Student: How does a binder grip a site where greasy side chains lie among exposed backbone and acidic residues? The target is a HypC/HybG/HupF family hydrogenase formation chaperone from Ignisphaera aggregans.

Target sequence: MCLGVVGRVEEIMDMVAKVNIGGAIVEVINAIEDLAVGDLVIVHAGLAIEKISREGLIDNIVLFYDIQKYHYIANGYSEEEAARMALNDIVSYGAELGISVDEIISRISLSSRYEKYFGDKC

Starting minibinder, 91 residues: SSEIEEKKEEVREESEKYLSEEDQKLVNSLIDQIDNAKTLKDLVKVHKKISRNYKKAFKKGKGKAFLKLFDLLGVVSEEWMREERAKKKNQ

Modelled complex:
């Protein structure tokens, strides 16, 4: 798992960028030469560490969906109930980052297993 | 600043209490690299070094000193941003 949280760049002011993380604006150091407003970045320790692609964000959201679904199944919900609850949990997160429900659902049907994300992450 | 020195001491205390002599030298080297950072890219490079070593230490149950290094780096990053704001105010 990569260290940090994903946010959207809202403003760039030379060495500082304002990044929206879950509705809160955080100022971070920008060392990324080609950073642009609207880019998605991983933020940690006051730094914008690296850009994350739209595809990488969708993969991250699908991973959170799988984790939530597994959590609900482990707590006694049926697979259908768990899937619905997990989708509801991630829809607002995706919407804040510009990912539609349709894109999430499309990628879920193609998602790889939970192990892929932990084995391939930084 | 006094906040930076406090965080350095927290890192050293954790390192001295739980890490081998070799890992203590590694942690002290990372503190020095934070202190010697001159460019924004230097801060990101140090972050990546801390992250790599945190992953190794975490497997041994000894990751806490590296988490405190991230705390130190965060305070240093904030100080750099504060200095930049002060420069713009004086222009």

Tutor: It has to cover nonpolar surface while giving polar groups suitable partners. This binder meets the site with its third and fourth helices. All structures and binding outcomes here are computed predictions, not assay measurements. Each round makes substitutions in the baseline, the best design so far.

Student: What does F70H+G74L do? In the binder's fourth helix, F70 lies against target L3 and H44, and G74 grazes target A45.

Tutor: Predicted binding is sharply reduced, and no reliable pose emerges. Histidine is more polar than phenylalanine, and leucine needs room that glycine doesn't, so either could be responsible.

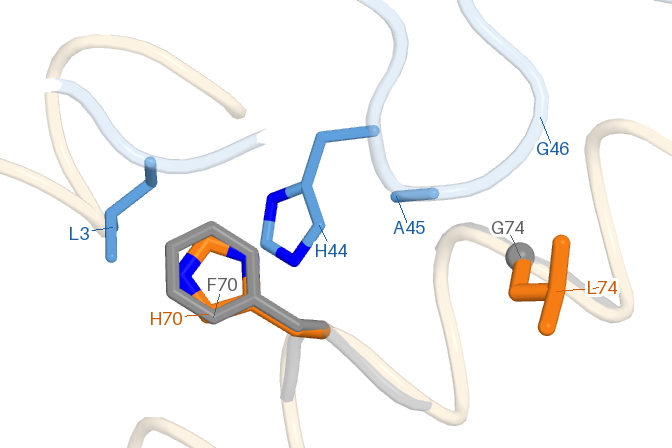
F70H+G74L beside target L3, H44, A45 and G46, with old side chains gray, new ones orange and target residues blue. Only one of the repeated predictions is pictured each time, with dashes for its possible hydrogen bonds; a bond that most other predictions lack is treated as absent in the text.

Student: And V44D+G74A? Binder V44, in the third helix, lightly touches target A31, L47, A48 and I49.

Tutor: The modelled interaction gets much weaker, with no convincing placement. Aspartate probably pays to bring a charge into nonpolar surroundings, though even alanine's methyl might crowd position 74.

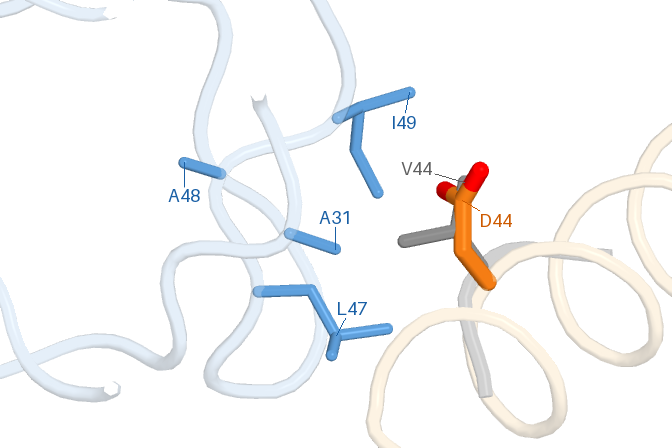
V44D near target A31, L47, A48 and I49.

Student: What about M81K+R85K? Binder M81 covers target V16, E27, V28 and I29, while R85 forms a salt bridge with E27.

Tutor: Predicted binding is essentially unchanged, so the baseline stays. K81 still lies on target V16 and I29 and hydrogen-bonds to the E27 backbone, and K85 keeps the salt bridge. Lysine's long hydrocarbon stem can apparently stand in for much of methionine.

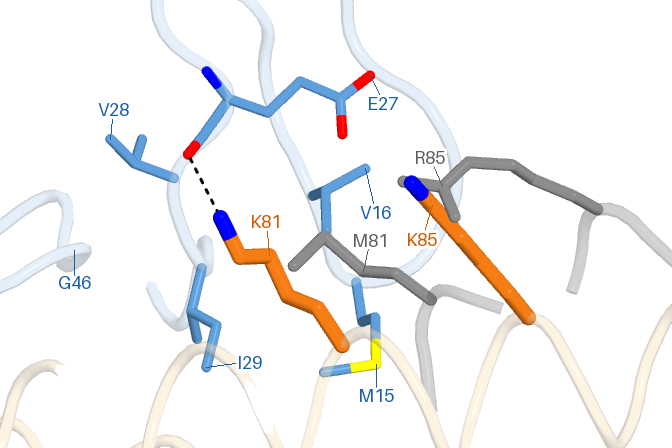
M81K+R85K with target M15, V16, E27, V28, I29 and G46.

Student: Next is L43Y+E84N. Binder L43 rests on target L47, and E84 on target M15, near the like charge of D14.

Tutor: The pair scores far below the baseline and has no dependable pose. Removing a repulsion sounds useful, but any benefit may be swamped by fitting a bulky tyrosine into leucine's place.

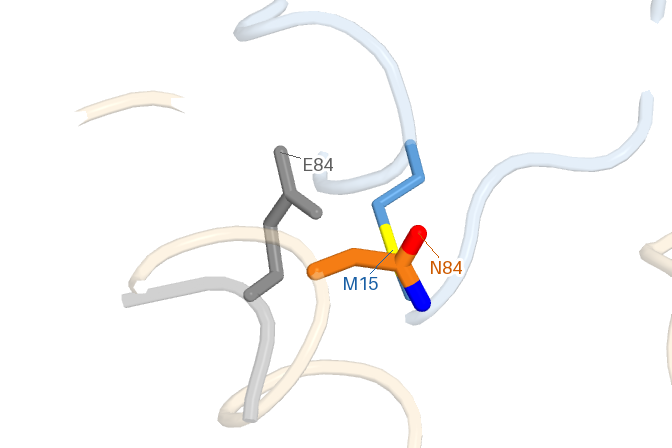
E84N beside target M15.

Student: Suppose those lightly touching and acidic positions, 44 and 84, both shrink, with V44A+E84S?

Tutor: That is expected to hurt, though less severely. A44 grazes only target A31 and L47, while S84 stays on M15. Binder W80 gains target M15, but binder L40 loses A31 and F70 loses L3. Looser packing may outweigh the removal of the repulsion.

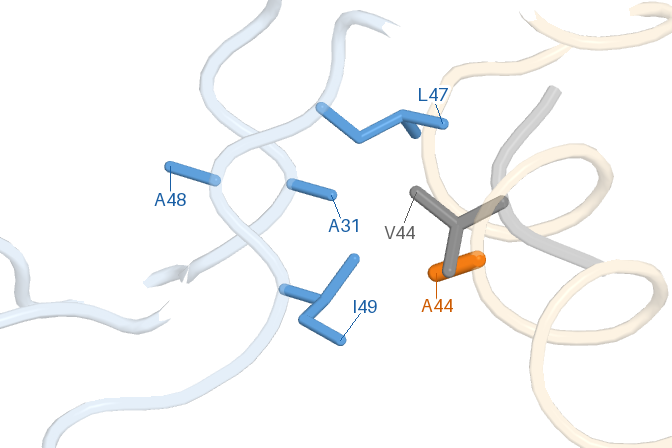
V44A near target A31, L47, A48 and I49.

Student: How about S51V+S77I? Binder S51 skims target L3, while S77 sits against target G46 and hydrogen-bonds to the A45 backbone.

Tutor: These are predicted to destabilize the complex greatly, leaving its arrangement uncertain. Isoleucine has no hydroxyl for that hydrogen bond, and both new side chains are branched and may not fit.

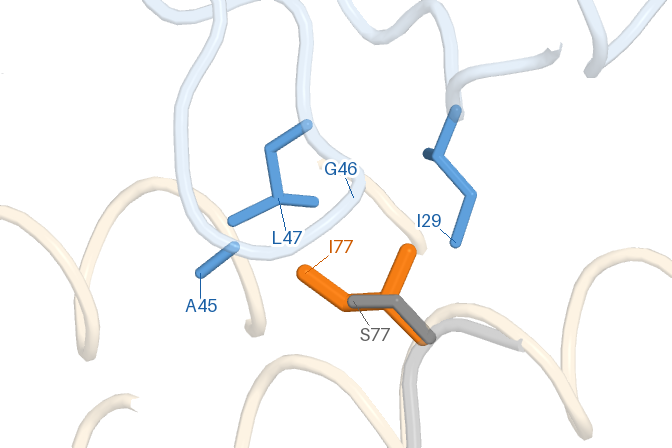
S77I by target I29, A45, G46 and L47.

Student: L43A+F70M keeps things nonpolar where the binder meets target L47, L3 and H44. What follows?

Tutor: Predicted binding drops steeply, and no pose is trustworthy. Alanine has less reach and methionine lacks a flat ring, suggesting that shape matters as well as greasiness.

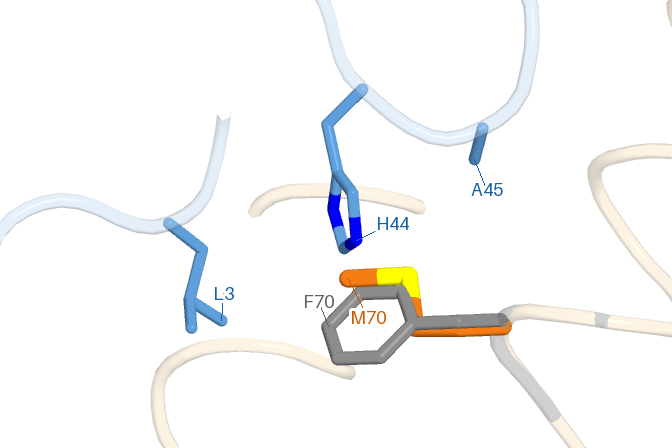
F70M with target L3, H44 and A45.

Student: Then G74F+K88Y? Binder G74 is next to target A45, and K88 pairs with the charge of target D14.

Tutor: This scores far below the baseline, without a credible pose. Tyrosine cannot form the salt bridge, and a ring at 74 may hold the helix away from the target.

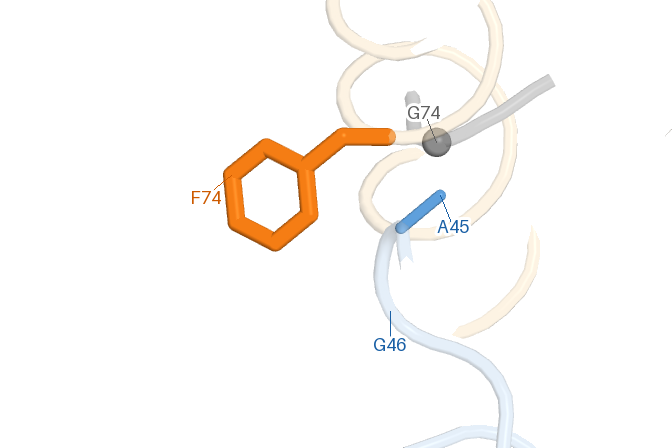
G74F beside target A45 and G46.

Student: And G74I+M81L, by target A45 and the V16 and E27 to I29 patch?

Tutor: The modelled interaction is again far weaker, with no settled placement. Every replacement of binder G74 so far fares badly, which suggests a tight space, although each comes with another substitution.

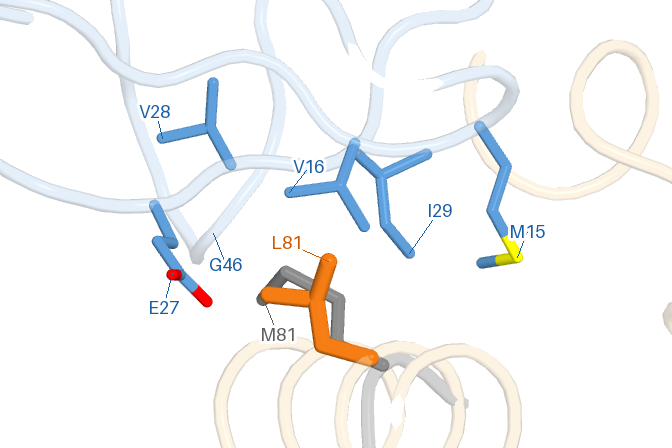
M81L against target M15, V16, E27, V28, I29 and G46.

Student: What of N53E+E84D? Binder N53, in the third helix, has no lasting target contact, and E84 touches target M15.

Tutor: Predicted binding is improved, and this becomes the baseline. E53 makes no lasting contact either, and D84 still touches target M15. The contacts don't explain the gain, and neither substitution can be credited alone.

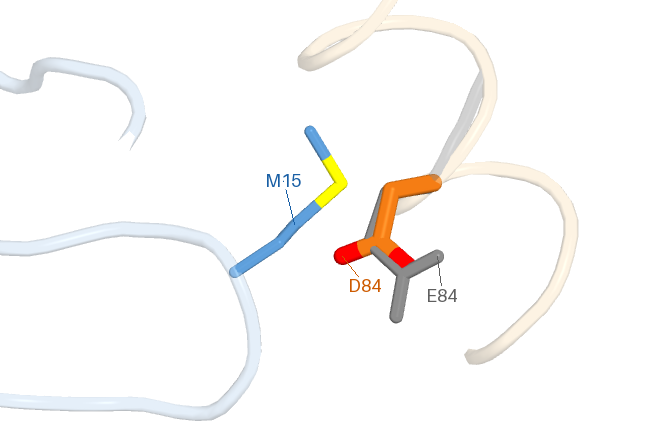
E84D beside target M15.

Student: From there, F70H+R85E? That alters the binder's ring on target L3 and H44 and its salt bridge to target E27.

Tutor: It is expected to hurt badly, and no reliable pose is found. Glutamate would face another acid, whereas lysine earlier preserved the bridge. Histidine may also be too polar for the surface of target L3.

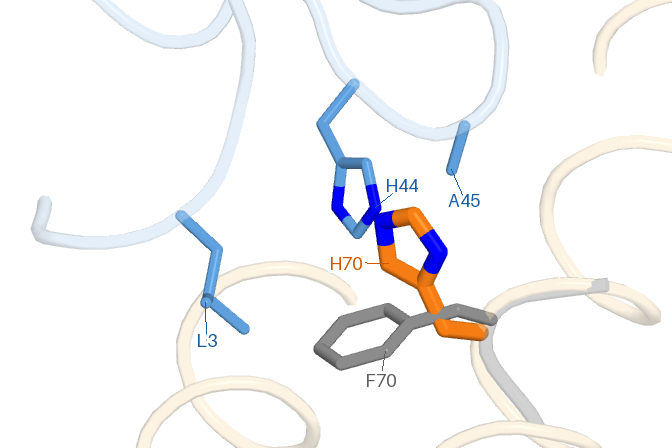
F70H near target L3, H44 and A45.

Student: Now K55E+F58S, in the third helix. In this baseline, binder K55 hydrogen-bonds to the target's G119 backbone and touches C122, while F58 leans on target Y70.

Tutor: The variant scores about level with the baseline and isn't kept. Neither new residue holds a steady target contact, so the old contacts at this edge probably contribute little.

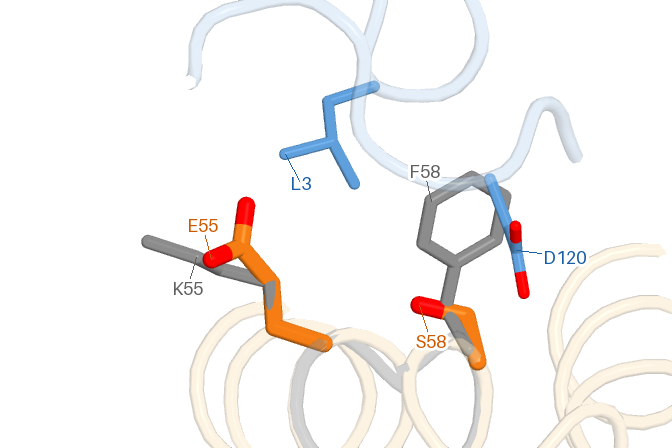
K55E+F58S with target L3 and D120.

Student: What happens with Y54F+K55F? Binder Y54 lies on target L3, and K55 is by target G119 and C122.

Tutor: The modelled interaction gets stronger, and both substitutions are carried forward. F54 keeps target L3, while F55 reaches L3, L63 and G119. Binder K48 also gains target I49, F58 gains I67, and K59 gains F118. A broader nonpolar patch is the likely reason, though the two substitutions aren't tested separately.

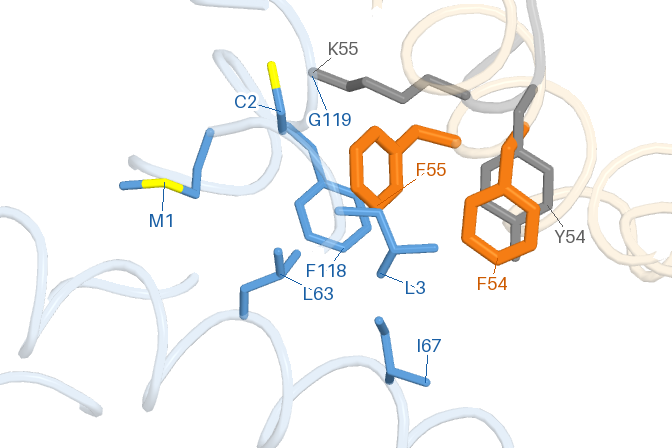
Y54F+K55F among target M1, C2, L3, L63, I67, F118 and G119.

Student: And L43K+S77Y, replacing the binder's leucine on target L47 and its serine on target A45 and G46?

Tutor: Predicted binding is greatly reduced. K43 has no stable contact, and Y77 lies on target A45 and L47 without the backbone hydrogen bond. Binder L40 loses target M15, and K41 loses its salt bridge to target E33. The large ring may wedge this end open.

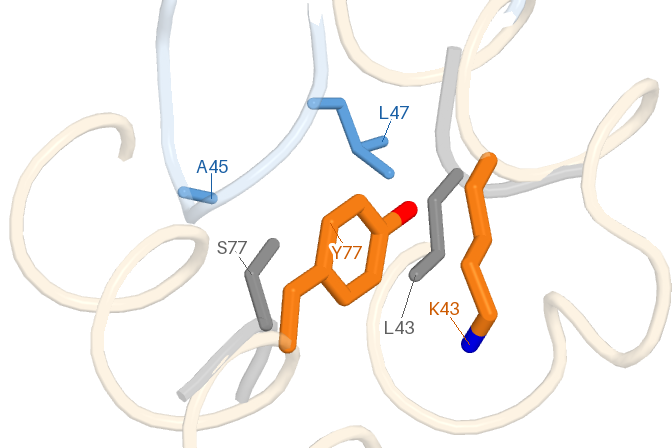
L43K+S77Y beside target A45 and L47.

Student: How does H47N+F55R fare? Binder H47 hydrogen-bonds to target H44 and packs against H44, L47 and I49, while F55 covers target L3, L63 and G119.

Tutor: It scores far below the baseline, and the binder shifts. N47 bonds to both the side chain and backbone of target H44, and binder S51 bonds to H44 too. But N47 leaves target L47 and I49, R55 merely grazes M1, and the binder's L40 and K41 lose A31 and E33. Extra hydrogen bonds apparently don't repay the lost packing.

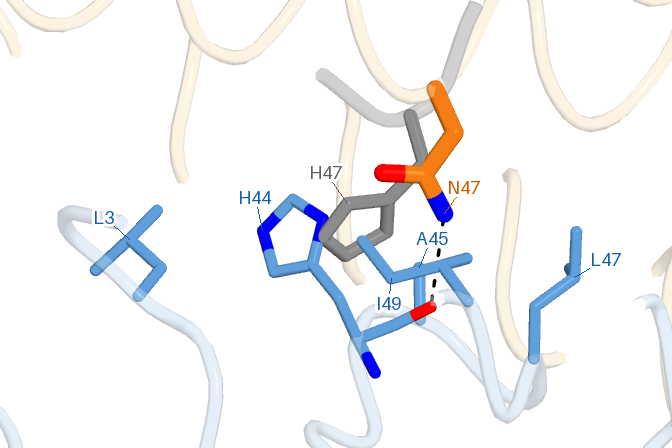
H47N with target L3, H44, A45, L47 and I49.

Student: What about L43Y+F58Y? Binder L43 touches target L47, and F58 now touches target I67, Y70 and F118.

Tutor: The pair is predicted to destabilize the complex severely. The pose moves, Y43 lands on target I29, and Y58 has no steady partner. Binder H47 gains hydrogen bonds to the target's H44 and A45 backbone, but L40 and K41 again lose A31 and E33. Tyrosine at 43 is suspect, since both variants carrying it do poorly.

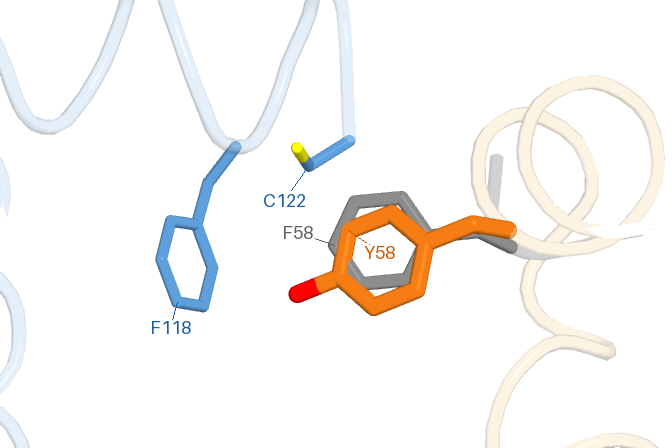
F58Y near target F118 and C122.

Student: And F55N+D84N? Binder F55 sits on target L3, L63 and G119, and D84 on target M15, close to D14.

Tutor: The modelled interaction gets much weaker. N84 keeps target M15, but N55 makes no lasting contact, binder F58 loses target I67, and K59 loses F118. The ring at 55 plausibly supports its neighbors' packing, though asparagine at 84 also appears in an earlier poor variant.

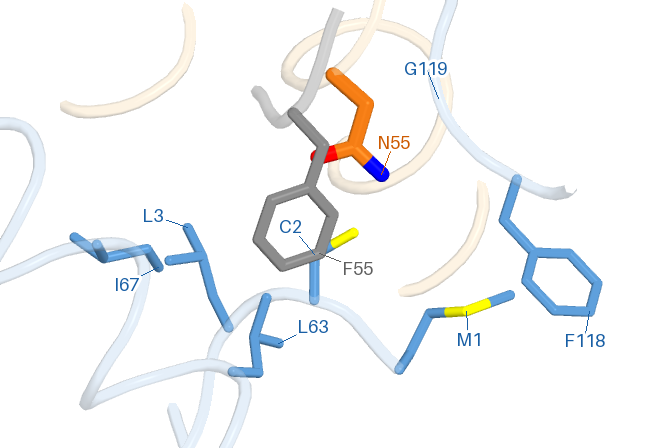
F55N among target M1, C2, L3, L63, I67, F118 and G119.

Student: Which design comes out best overall?

Tutor: The one carrying N53E+Y54F+K55F+E84D. Its predicted binding is far better than the starting design's, and its interface is modelled with confidence.

Final sequence: SSEIEEKKEEVREESEKYLSEEDQKLVNSLIDQIDNAKTLKDLVKVHKKISREFFKAFKKGKGKAFLKLFDLLGVVSEEWMREDRAKKKNQ

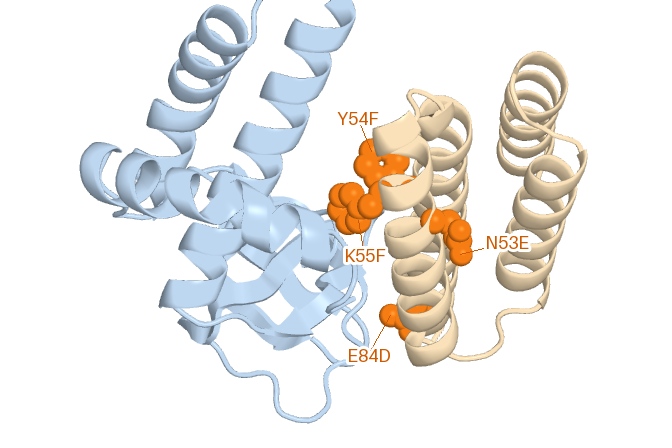
The whole final complex, with the target pale blue, the binder pale orange and side chains that differ from the start as orange spheres.

Student: So what does this target want from a binder?

Tutor: The predictions favor broad, well-fitted nonpolar coverage. That means phenylalanines at binder 54, 55 and 70 around target L3, with F58 extending onto target I67, Y70 and F118. Binder L40 covers target M15, I29 and A31, while L43 and L73 meet target L47, with V44 nearby. At 81, a long flexible side chain suits the target's strands.

In the center, they favor binder H47, which both packs and hydrogen-bonds to target H44, a small S77 bonded to the target's A45 backbone, and glycine at 74. At the rim, positive charges at binder 41, 85 and 88 match target E33, E27 and D14. Aspartate at 84 is tolerated despite target D14 nearby.

They disfavor bulk at binder 74 or 77, replacing L43 or F70, acids at 44 or 85, and trading F55 for a polar residue. Because every substitution comes paired with another, these preferences for single positions remain inferences.